Designing a minibinder for a response regulatory domain

How do you cover a protein surface where greasy side chains sit right beside charged ones? Nonpolar groups gain from being shielded from water, while a buried charge is costly unless it finds a partner. This site, on a response regulatory domain-containing protein from Pseudomonadota, poses both problems to a 64-residue minibinder.

Target sequence: MDGLRGRRVLIVEDEYLLAEDLRMTLERFGAEVLGPVPSVGEAMATVADNPELDGAVLDMNLRGNMVFPVADMLTARGVPFFFTTGSATSAIPERYVGVMRFEKPFDPDIVAVELGKCLALAMRL

Starting binder: MRKFDVFLVIDGKKEFLARVPESDLDYYEGEEITVPADIPVYYIFRDVETGEEVKVDSNGVPEN

Structure prediction before any mutation:
């Protein structure tokens, strides 16, 4: 829980109710949420405009466009992130096979807890 | 397998994103990056073996 307090977290998700559920959940854990934004293009612009971003939750498939360019930007900046996905069999570039993925439907509280743990570890390193 | 270095350029500032196989270049060719009008935004795809670069706008259309 403490790992998200005061952290700036981007949500990239095109399903409105899920995006709001994630936002409210992360805010309840103390995060400042950027977005949610529903597209790869808006997500890339948001990352470009916010160099102080601490973490992200990325829906892998946004209306047929894959989120991997956003993941590449975050990786280049050393920003940890997780994927959410509607399909366990989606092809993933080898460079991201180690990234935690949450298959829909998932419990947003679990995502928040795991992200908080991840961000707490990144701060120590 | 043929690999490329991908760079994003916004307003002249170049940022390395990733080294990807050629098949992954399609991921970069599907979305317009939302920035203020008049700010140049494009990708550079650089062939890792030859060093040859292609400048591609954010919609994936090669620049003439």
């Amino acid at each position: 829980m403490d790992g998200l307090r005061g952290r700036r977290v981007l949500i990239v998700e095109d399903e409105y109710l899920l995006a709001e559920d994630l936002r409210m959940t992360l805010e309840r854990f103390g995060a400042e949420v950027l977005g949610p934004v529903p597209s790869v293009g808006e997500a890339m612009a948001t990352v470009a405009d916010n160099p102080e971003l601490d973490g992200a939750v990325l829906d892998m498939n946004l209306r047929g466009n894959m989120v991997f360019p956003v993941a590449d930007m975050l990786t280049a900046r050393g920003v940890p992130f997780f994927f959410t996905t509607g399909s366990a069999t989606s092809a993933i570039p080898e460079r991201y096979v180690g990234v935690m993925r949450f298959e829909k439907p998932f419990d947003p509280d679990i995502v928040a807890v795991e992200l908080g743990k991840c961000l707490a570890l990144a701060m120590r390193l | 397998m043929r690999k490329f270095d991908v760079f994003l350029v916004i307003d002249g500032k170049k940022e390395f994103l990733a080294r990807v196989p050629e098949s992954d270049l399609d991921y970069y060719e599907g979305e317009e990056i939302t920035v203020p009008a008049d700010i140049p935004v494009y990708y550079i795809f650089r062939d890792v073996e030859t060093g040859e670069e292609v400048k591609v706008d954010s919609n994936g259309v090669p620049e003439n």

At the start, binder Leu8 and Leu17 rest on target Met73, while binder Ile33 and Tyr43 meet target Met44. The binder's helix sets Tyr27 and Tyr28 against target Pro69, and salt bridges join binder Glu15 to target Arg77 and binder Asp24 to target Arg95.

All structures and outcomes here are computed, not measured at the bench. Each design is made from, and compared with, the best one so far, called the parent sequence. Changes always refer to the binder.

Design 1. Does Tyr28Lys + Glu32Asn raise, lower or preserve predicted binding? Result: It lowers it. In the parent sequence, Tyr28 lies against target Pro69 and hydrogen bonds to target Asp72, while Glu32 only grazes target Gly41. The variant cannot be placed reliably on the target. Losing the ring is a plausible cause, but the two changes are not separated.

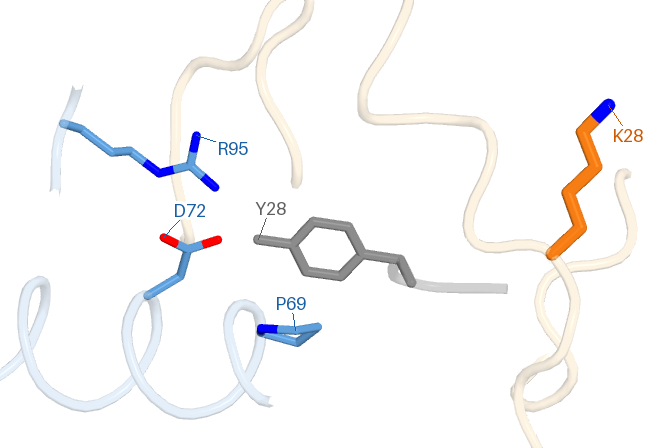
Tyr28Lys laid onto the parent's pose near Pro69, Asp72 and Arg95, with the old side chain gray, the new one orange and target residues blue. Dashes in these pictures mark polar contacts in a single prediction; the text counts only contacts that most of the models share.

Design 2. Is Thr34Pro predicted to make a stronger binder than the parent sequence, or a weaker one? Result: A much stronger one, which becomes the parent sequence. Threonine in this loop hardly reaches target Gly41, Glu42 and Ala45, whereas proline settles against all three. Its compact ring probably suits this shallow stretch of helix, and it may also stiffen the binder's loop.

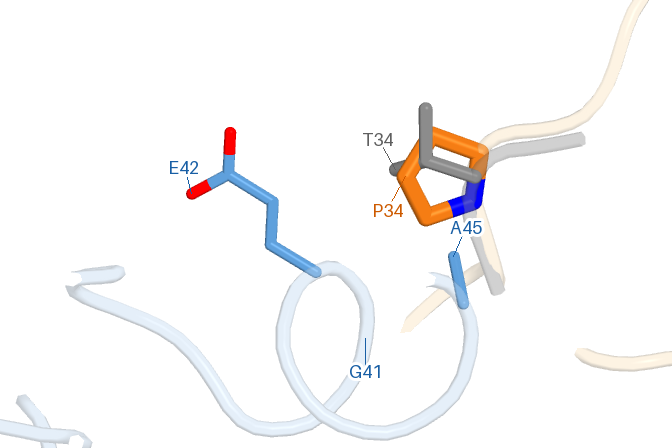
Thr34Pro beside target Gly41, Glu42 and Ala45.

Design 3. What happens to binding with Asp24Leu + Glu31Leu? Result: Predicted binding decreases sharply. In the parent sequence, Asp24 pairs with target Arg95, and the loop residue Glu31 hydrogen bonds to target Asn65 and the backbone of target Val40. Leucine side chains can do neither job. No dependable pose emerges, and either change could be responsible.

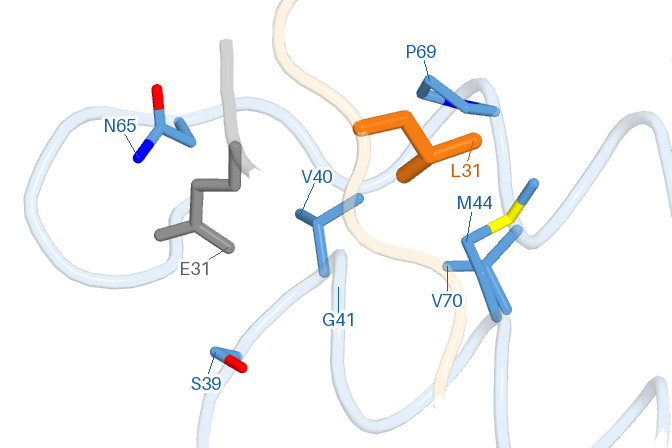
Glu31Leu overlaid on the parent's pose, near target Val40, Gly41 and Asn65.

Design 4. Will Leu17Phe + Glu31Gln raise modelled binding, lower it or leave it intact? Result: It lowers it greatly. Leu17, on the binder's second strand, normally sits against target Met73. A bulkier ring may fit poorly there, and glutamine removes the charge at position 31, but the variant's placement is too uncertain to show which matters.

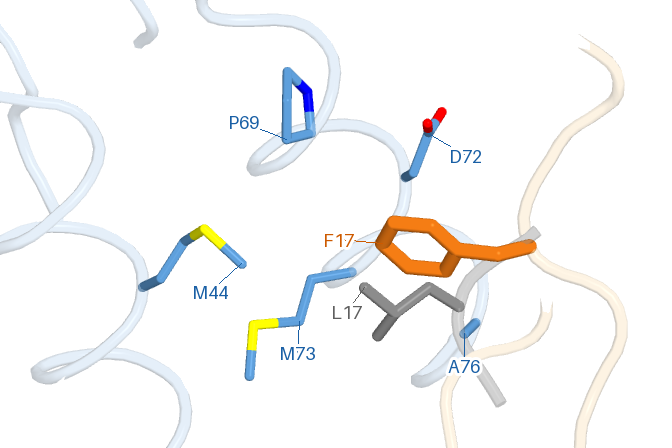
Leu17Phe with target Asp72, Met73 and Ala76.

Design 5. Which better describes Asp24Asn + Tyr28Met, a stronger predicted binder or a weaker one? Result: A far weaker one. Both changes fall in the binder's helix. Asparagine lacks the charge that pairs with target Arg95, and methionine has neither the ring for target Pro69 nor the hydroxyl for target Asp72. Those losses may be why no convincing pose appears.

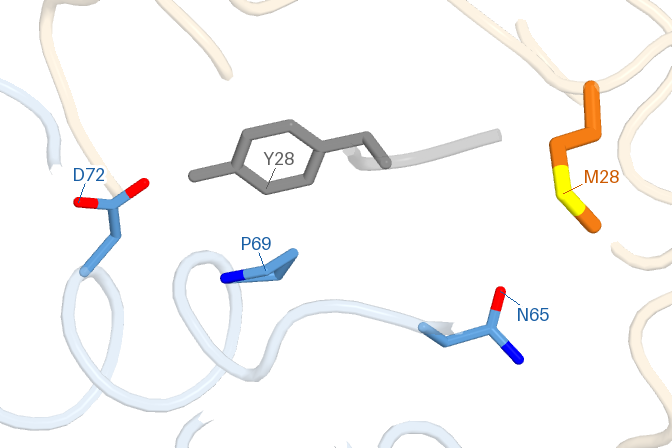
Tyr28Met superimposed on the parent's pose, with target Asn65, Pro69 and Asp72.

Design 6. How does binding respond to Ala18Lys + Pro34Val? Result: Computed binding falls steeply. The small Ala18 side chain, which touches target Asp72, becomes long and charged, and the proline facing target Gly41, Glu42 and Ala45 is gone. Lysine could in principle pair with the aspartate, but there is no trustworthy pose to show it doing so.

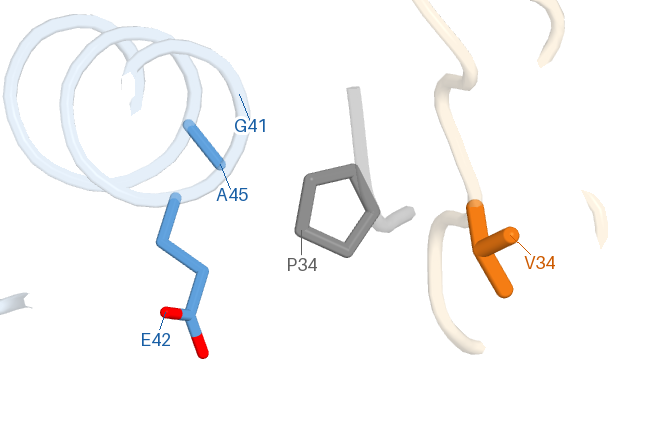
Pro34Val placed on the parent's pose, beside target Gly41, Glu42 and Ala45.

Design 7. Does Tyr28Phe + Glu31Ala strengthen, weaken or preserve predicted binding? Result: It weakens it severely. Phenylalanine keeps the ring but drops the hydroxyl that bonds to target Asp72, while alanine cannot make glutamate's hydrogen bonds to target Val40 and Asn65. The binder's position becomes uncertain. The hydroxyl may matter, though this pair does not test it alone.

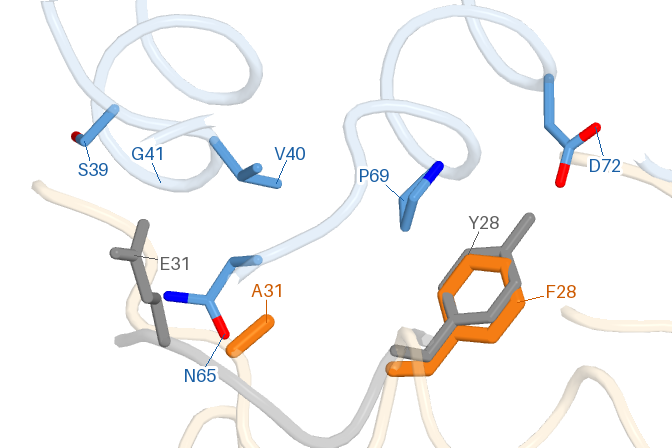
Tyr28Phe and Glu31Ala laid onto the parent's pose, with target Val40, Asn65, Pro69 and Asp72.

Design 8. Should we expect Tyr27Asp to bind more strongly than the parent sequence, or more weakly? Result: Far more weakly, by the prediction. Tyr27 spreads across a nonpolar patch formed by target Met66, Phe68 and Pro69. Aspartate is short and prefers water, so it probably cannot cover that surface, and the variant has no well-defined pose.

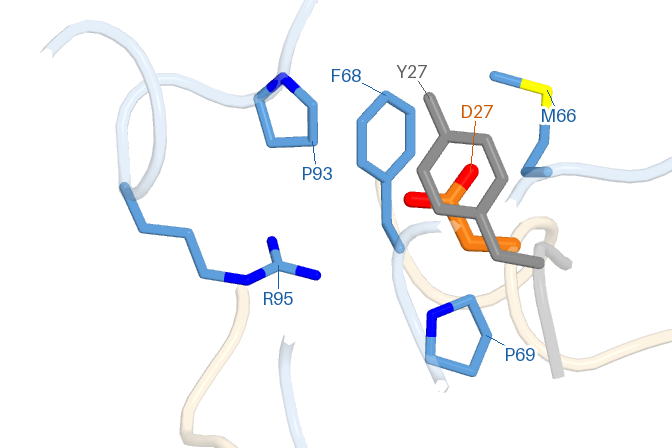
Tyr27Asp with target Met66, Phe68 and Pro69.

Design 9. If Tyr43Phe is introduced, what happens to binding? Result: Predicted binding stays about the same. Either ring, projecting from the binder's third strand, leans on target Met44, which suggests that the hydroxyl adds little. The parent sequence stays as it is.

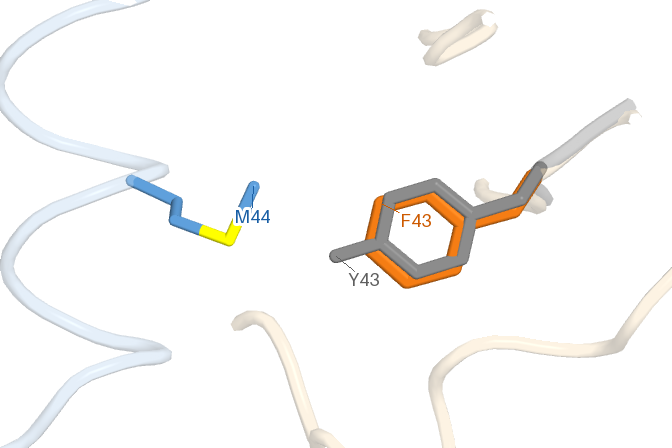
Tyr43Phe next to target Met44.

Design 10. Does Glu31Val + Glu63Leu raise, lower or preserve modelled binding? Result: It raises it, and both changes join the parent sequence. Val31 trades glutamate's hydrogen bonds for nonpolar contact with target Val40, so those bonds appear dispensable. Position 63 has no lasting contact with the target before or after. Valine is the more visible explanation, but its effect is not isolated.

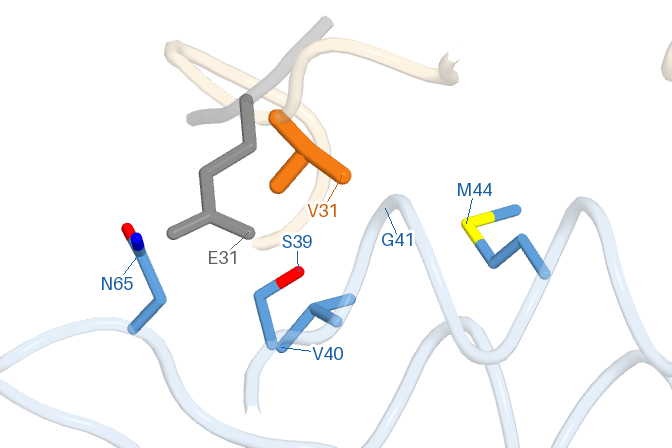
Glu31Val near target Val40, Gly41 and Asn65.

Design 11. Is Tyr27Asp + Pro34Asp a stronger or a weaker predicted binder? Result: A much weaker one. Asp27 merely skims the patch that tyrosine covers. Asp34 makes a backbone hydrogen bond to target Gly41 but brings its negative charge close to target Glu42, a likely repulsion. The interface also shifts: binder Leu17 and Ala18 gain contacts, while binder Val20 loses target Arg95 and binder Tyr43 loses target Met44.

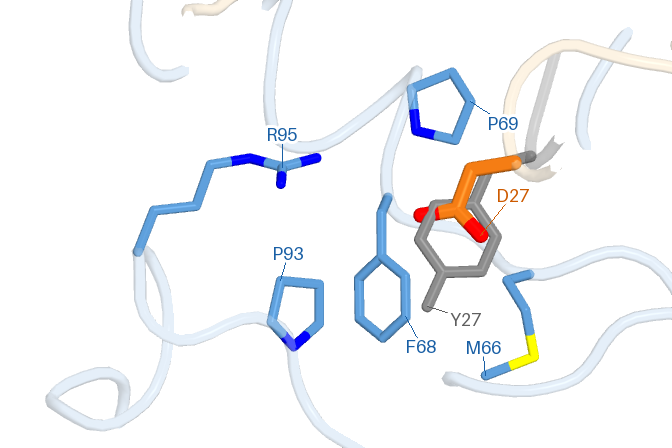
Tyr27Asp among target Met66, Phe68, Pro69, Pro93 and Arg95.

Design 12. What does Leu8Tyr do to binding? Result: Computed binding drops a long way. Leu8, on the first strand, touches target Met73, and tyrosine reaches target Met44 as well. The contacts alone do not explain the loss. Perhaps a large ring with a polar tip is awkward between these methionines.

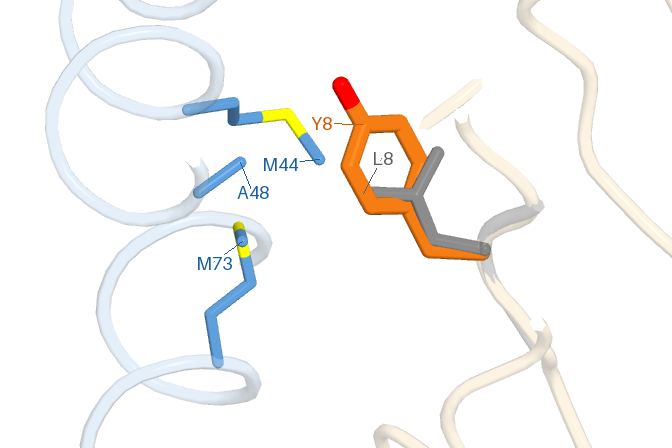
Leu8Tyr with target Met44, Ala48 and Met73.

Design 13. Will Phe16Met raise, lower or preserve predicted binding? Result: It roughly preserves it. Both side chains only brush target Ala76, so this second-strand position seems peripheral to the interface. The parent sequence keeps Phe16.

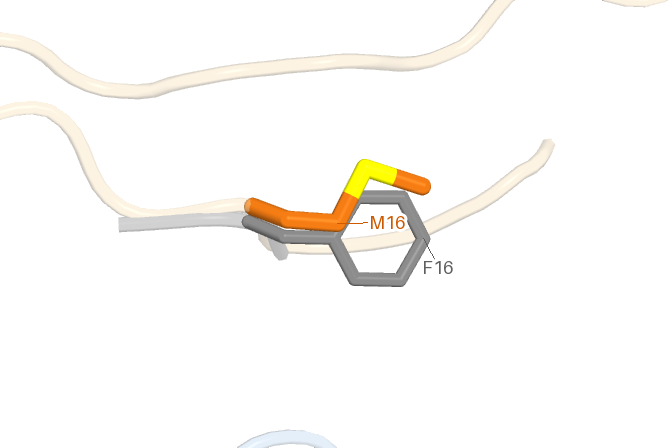
Phe16Met, with no target residue close enough to be drawn.

Design 14. Does Glu29Asn + Tyr43Phe give a stronger modelled binder or a weaker one? Result: A far stronger one, and both changes are carried forward. Phe43 keeps the contact with target Met44, while loop position 29 goes from grazing target Asn65 to having no steady partner. Neither accounts for the gain. The neutral outcome of Tyr43Phe on an earlier parent sequence points toward Glu29Asn or a combined effect.

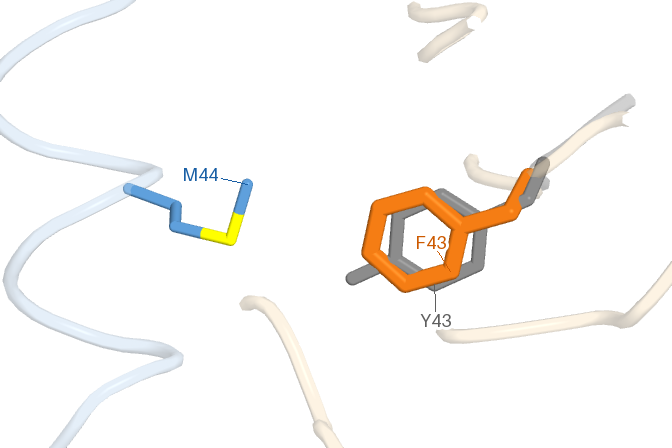
Tyr43Phe alongside target Met44.

Design 15. What happens to binding after Glu15Gly + Leu17Ser? Result: Predicted binding decreases greatly. Glycine gives up the salt bridge to target Arg77, and serine leaves target Met73 for a glancing touch on target Ala76. Binder Leu8 also loses Met73, and binder Ile33 loses target Ala45, suggesting that the loosening spreads beyond the changed strand.

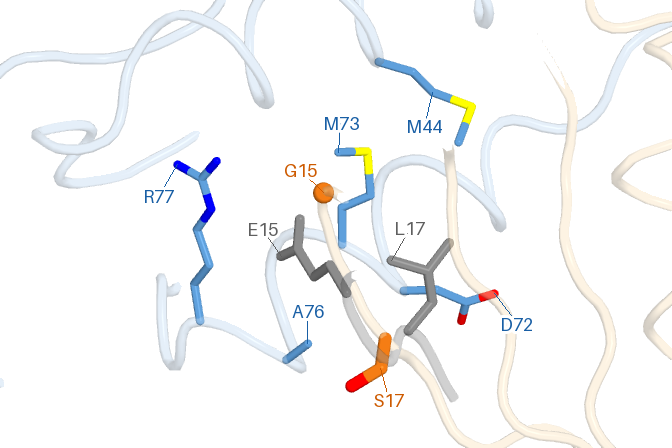
Glu15Gly and Leu17Ser with target Met73, Ala76 and Arg77.

Design 16. Does Tyr27Gly + Ile33Leu improve, reduce or maintain computed binding? Result: It reduces it. Without a side chain, position 27 scarcely meets target Met66 and Pro69 and no longer reaches target Phe68. Leu33 retains isoleucine's contacts with target Met44 and Ala45 and adds target Gly41. The missing ring is the likelier cause, although the changes come together.

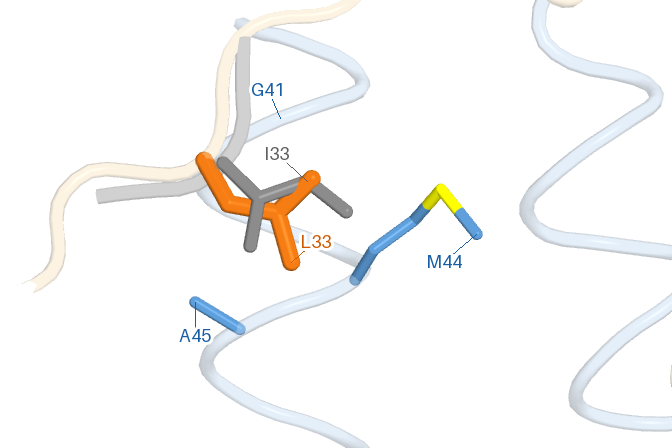
Ile33Leu beside target Gly41, Met44 and Ala45.

Design 17. Is Leu17Ala + Ile33Asn expected to be a stronger binder or a weaker one? Result: A far weaker one. Ala17 still touches target Met73, but polar Asn33 lets go of target Met44 and Ala45. Binder Leu8, Ile10 and Glu15 pick up contacts along that target helix, while binder Val20 loses target Arg95 and binder Pro34 loses target Glu42. With less nonpolar bulk, the binder seems to slide into a poorer fit.

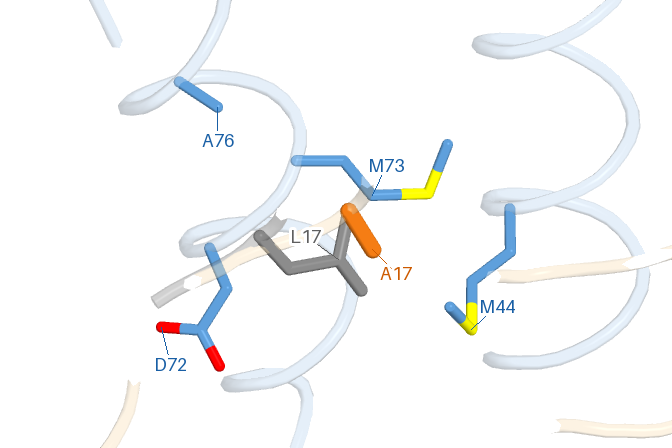
Leu17Ala with target Met44, Asp72, Met73 and Ala76.

The best overall is design 14, which carries Glu29Asn + Glu31Val + Thr34Pro + Tyr43Phe + Glu63Leu. It is predicted to bind far better than the starting sequence, and its interface is modelled with confidence.

Final binder: MRKFDVFLVIDGKKEFLARVPESDLDYYNGVEIPVPADIPVYFIFRDVETGEEVKVDSNGVPLN

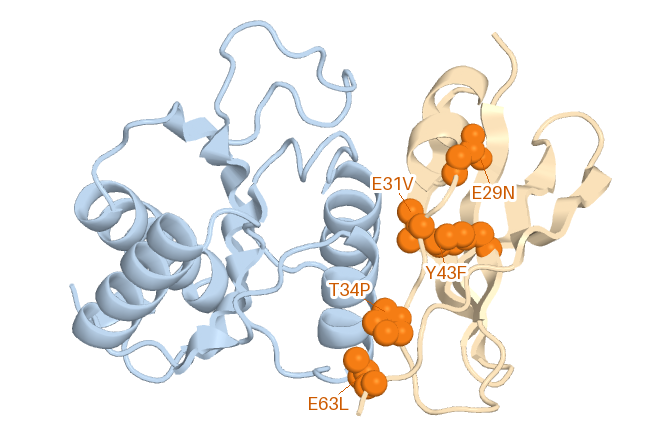
The whole final complex, with the target pale blue, the binder pale orange and side chains that differ from the start as orange spheres.

So what does this target want? The predictions favor nonpolar side chains sized to each patch. Binder Tyr27 covers target Met66, Phe68 and Pro69, and binder Leu8 and Leu17 meet target Met73. Along the target helix running through Val40 to Ala45, they favor Val31, Ile33 and especially Pro34, the one gain traced to a single change. Either tyrosine or phenylalanine at binder position 43 serves against target Met44.

The favored designs also give the target's charges partners: binder Glu15 for Arg77, binder Asp24 for Arg95, and the hydroxyl of binder Tyr28 for Asp72. Support for these, as for positions 17, 31 and 33, comes only from paired changes. Asn29 and Leu63 belong to the best design without an evident role at the interface.

The predictions argue against aspartate at binder position 27 and tyrosine at position 8. More tentatively, they disfavor an acid beside target Glu42, small or polar replacements at binder positions 17 and 33, and the removal of either salt bridge.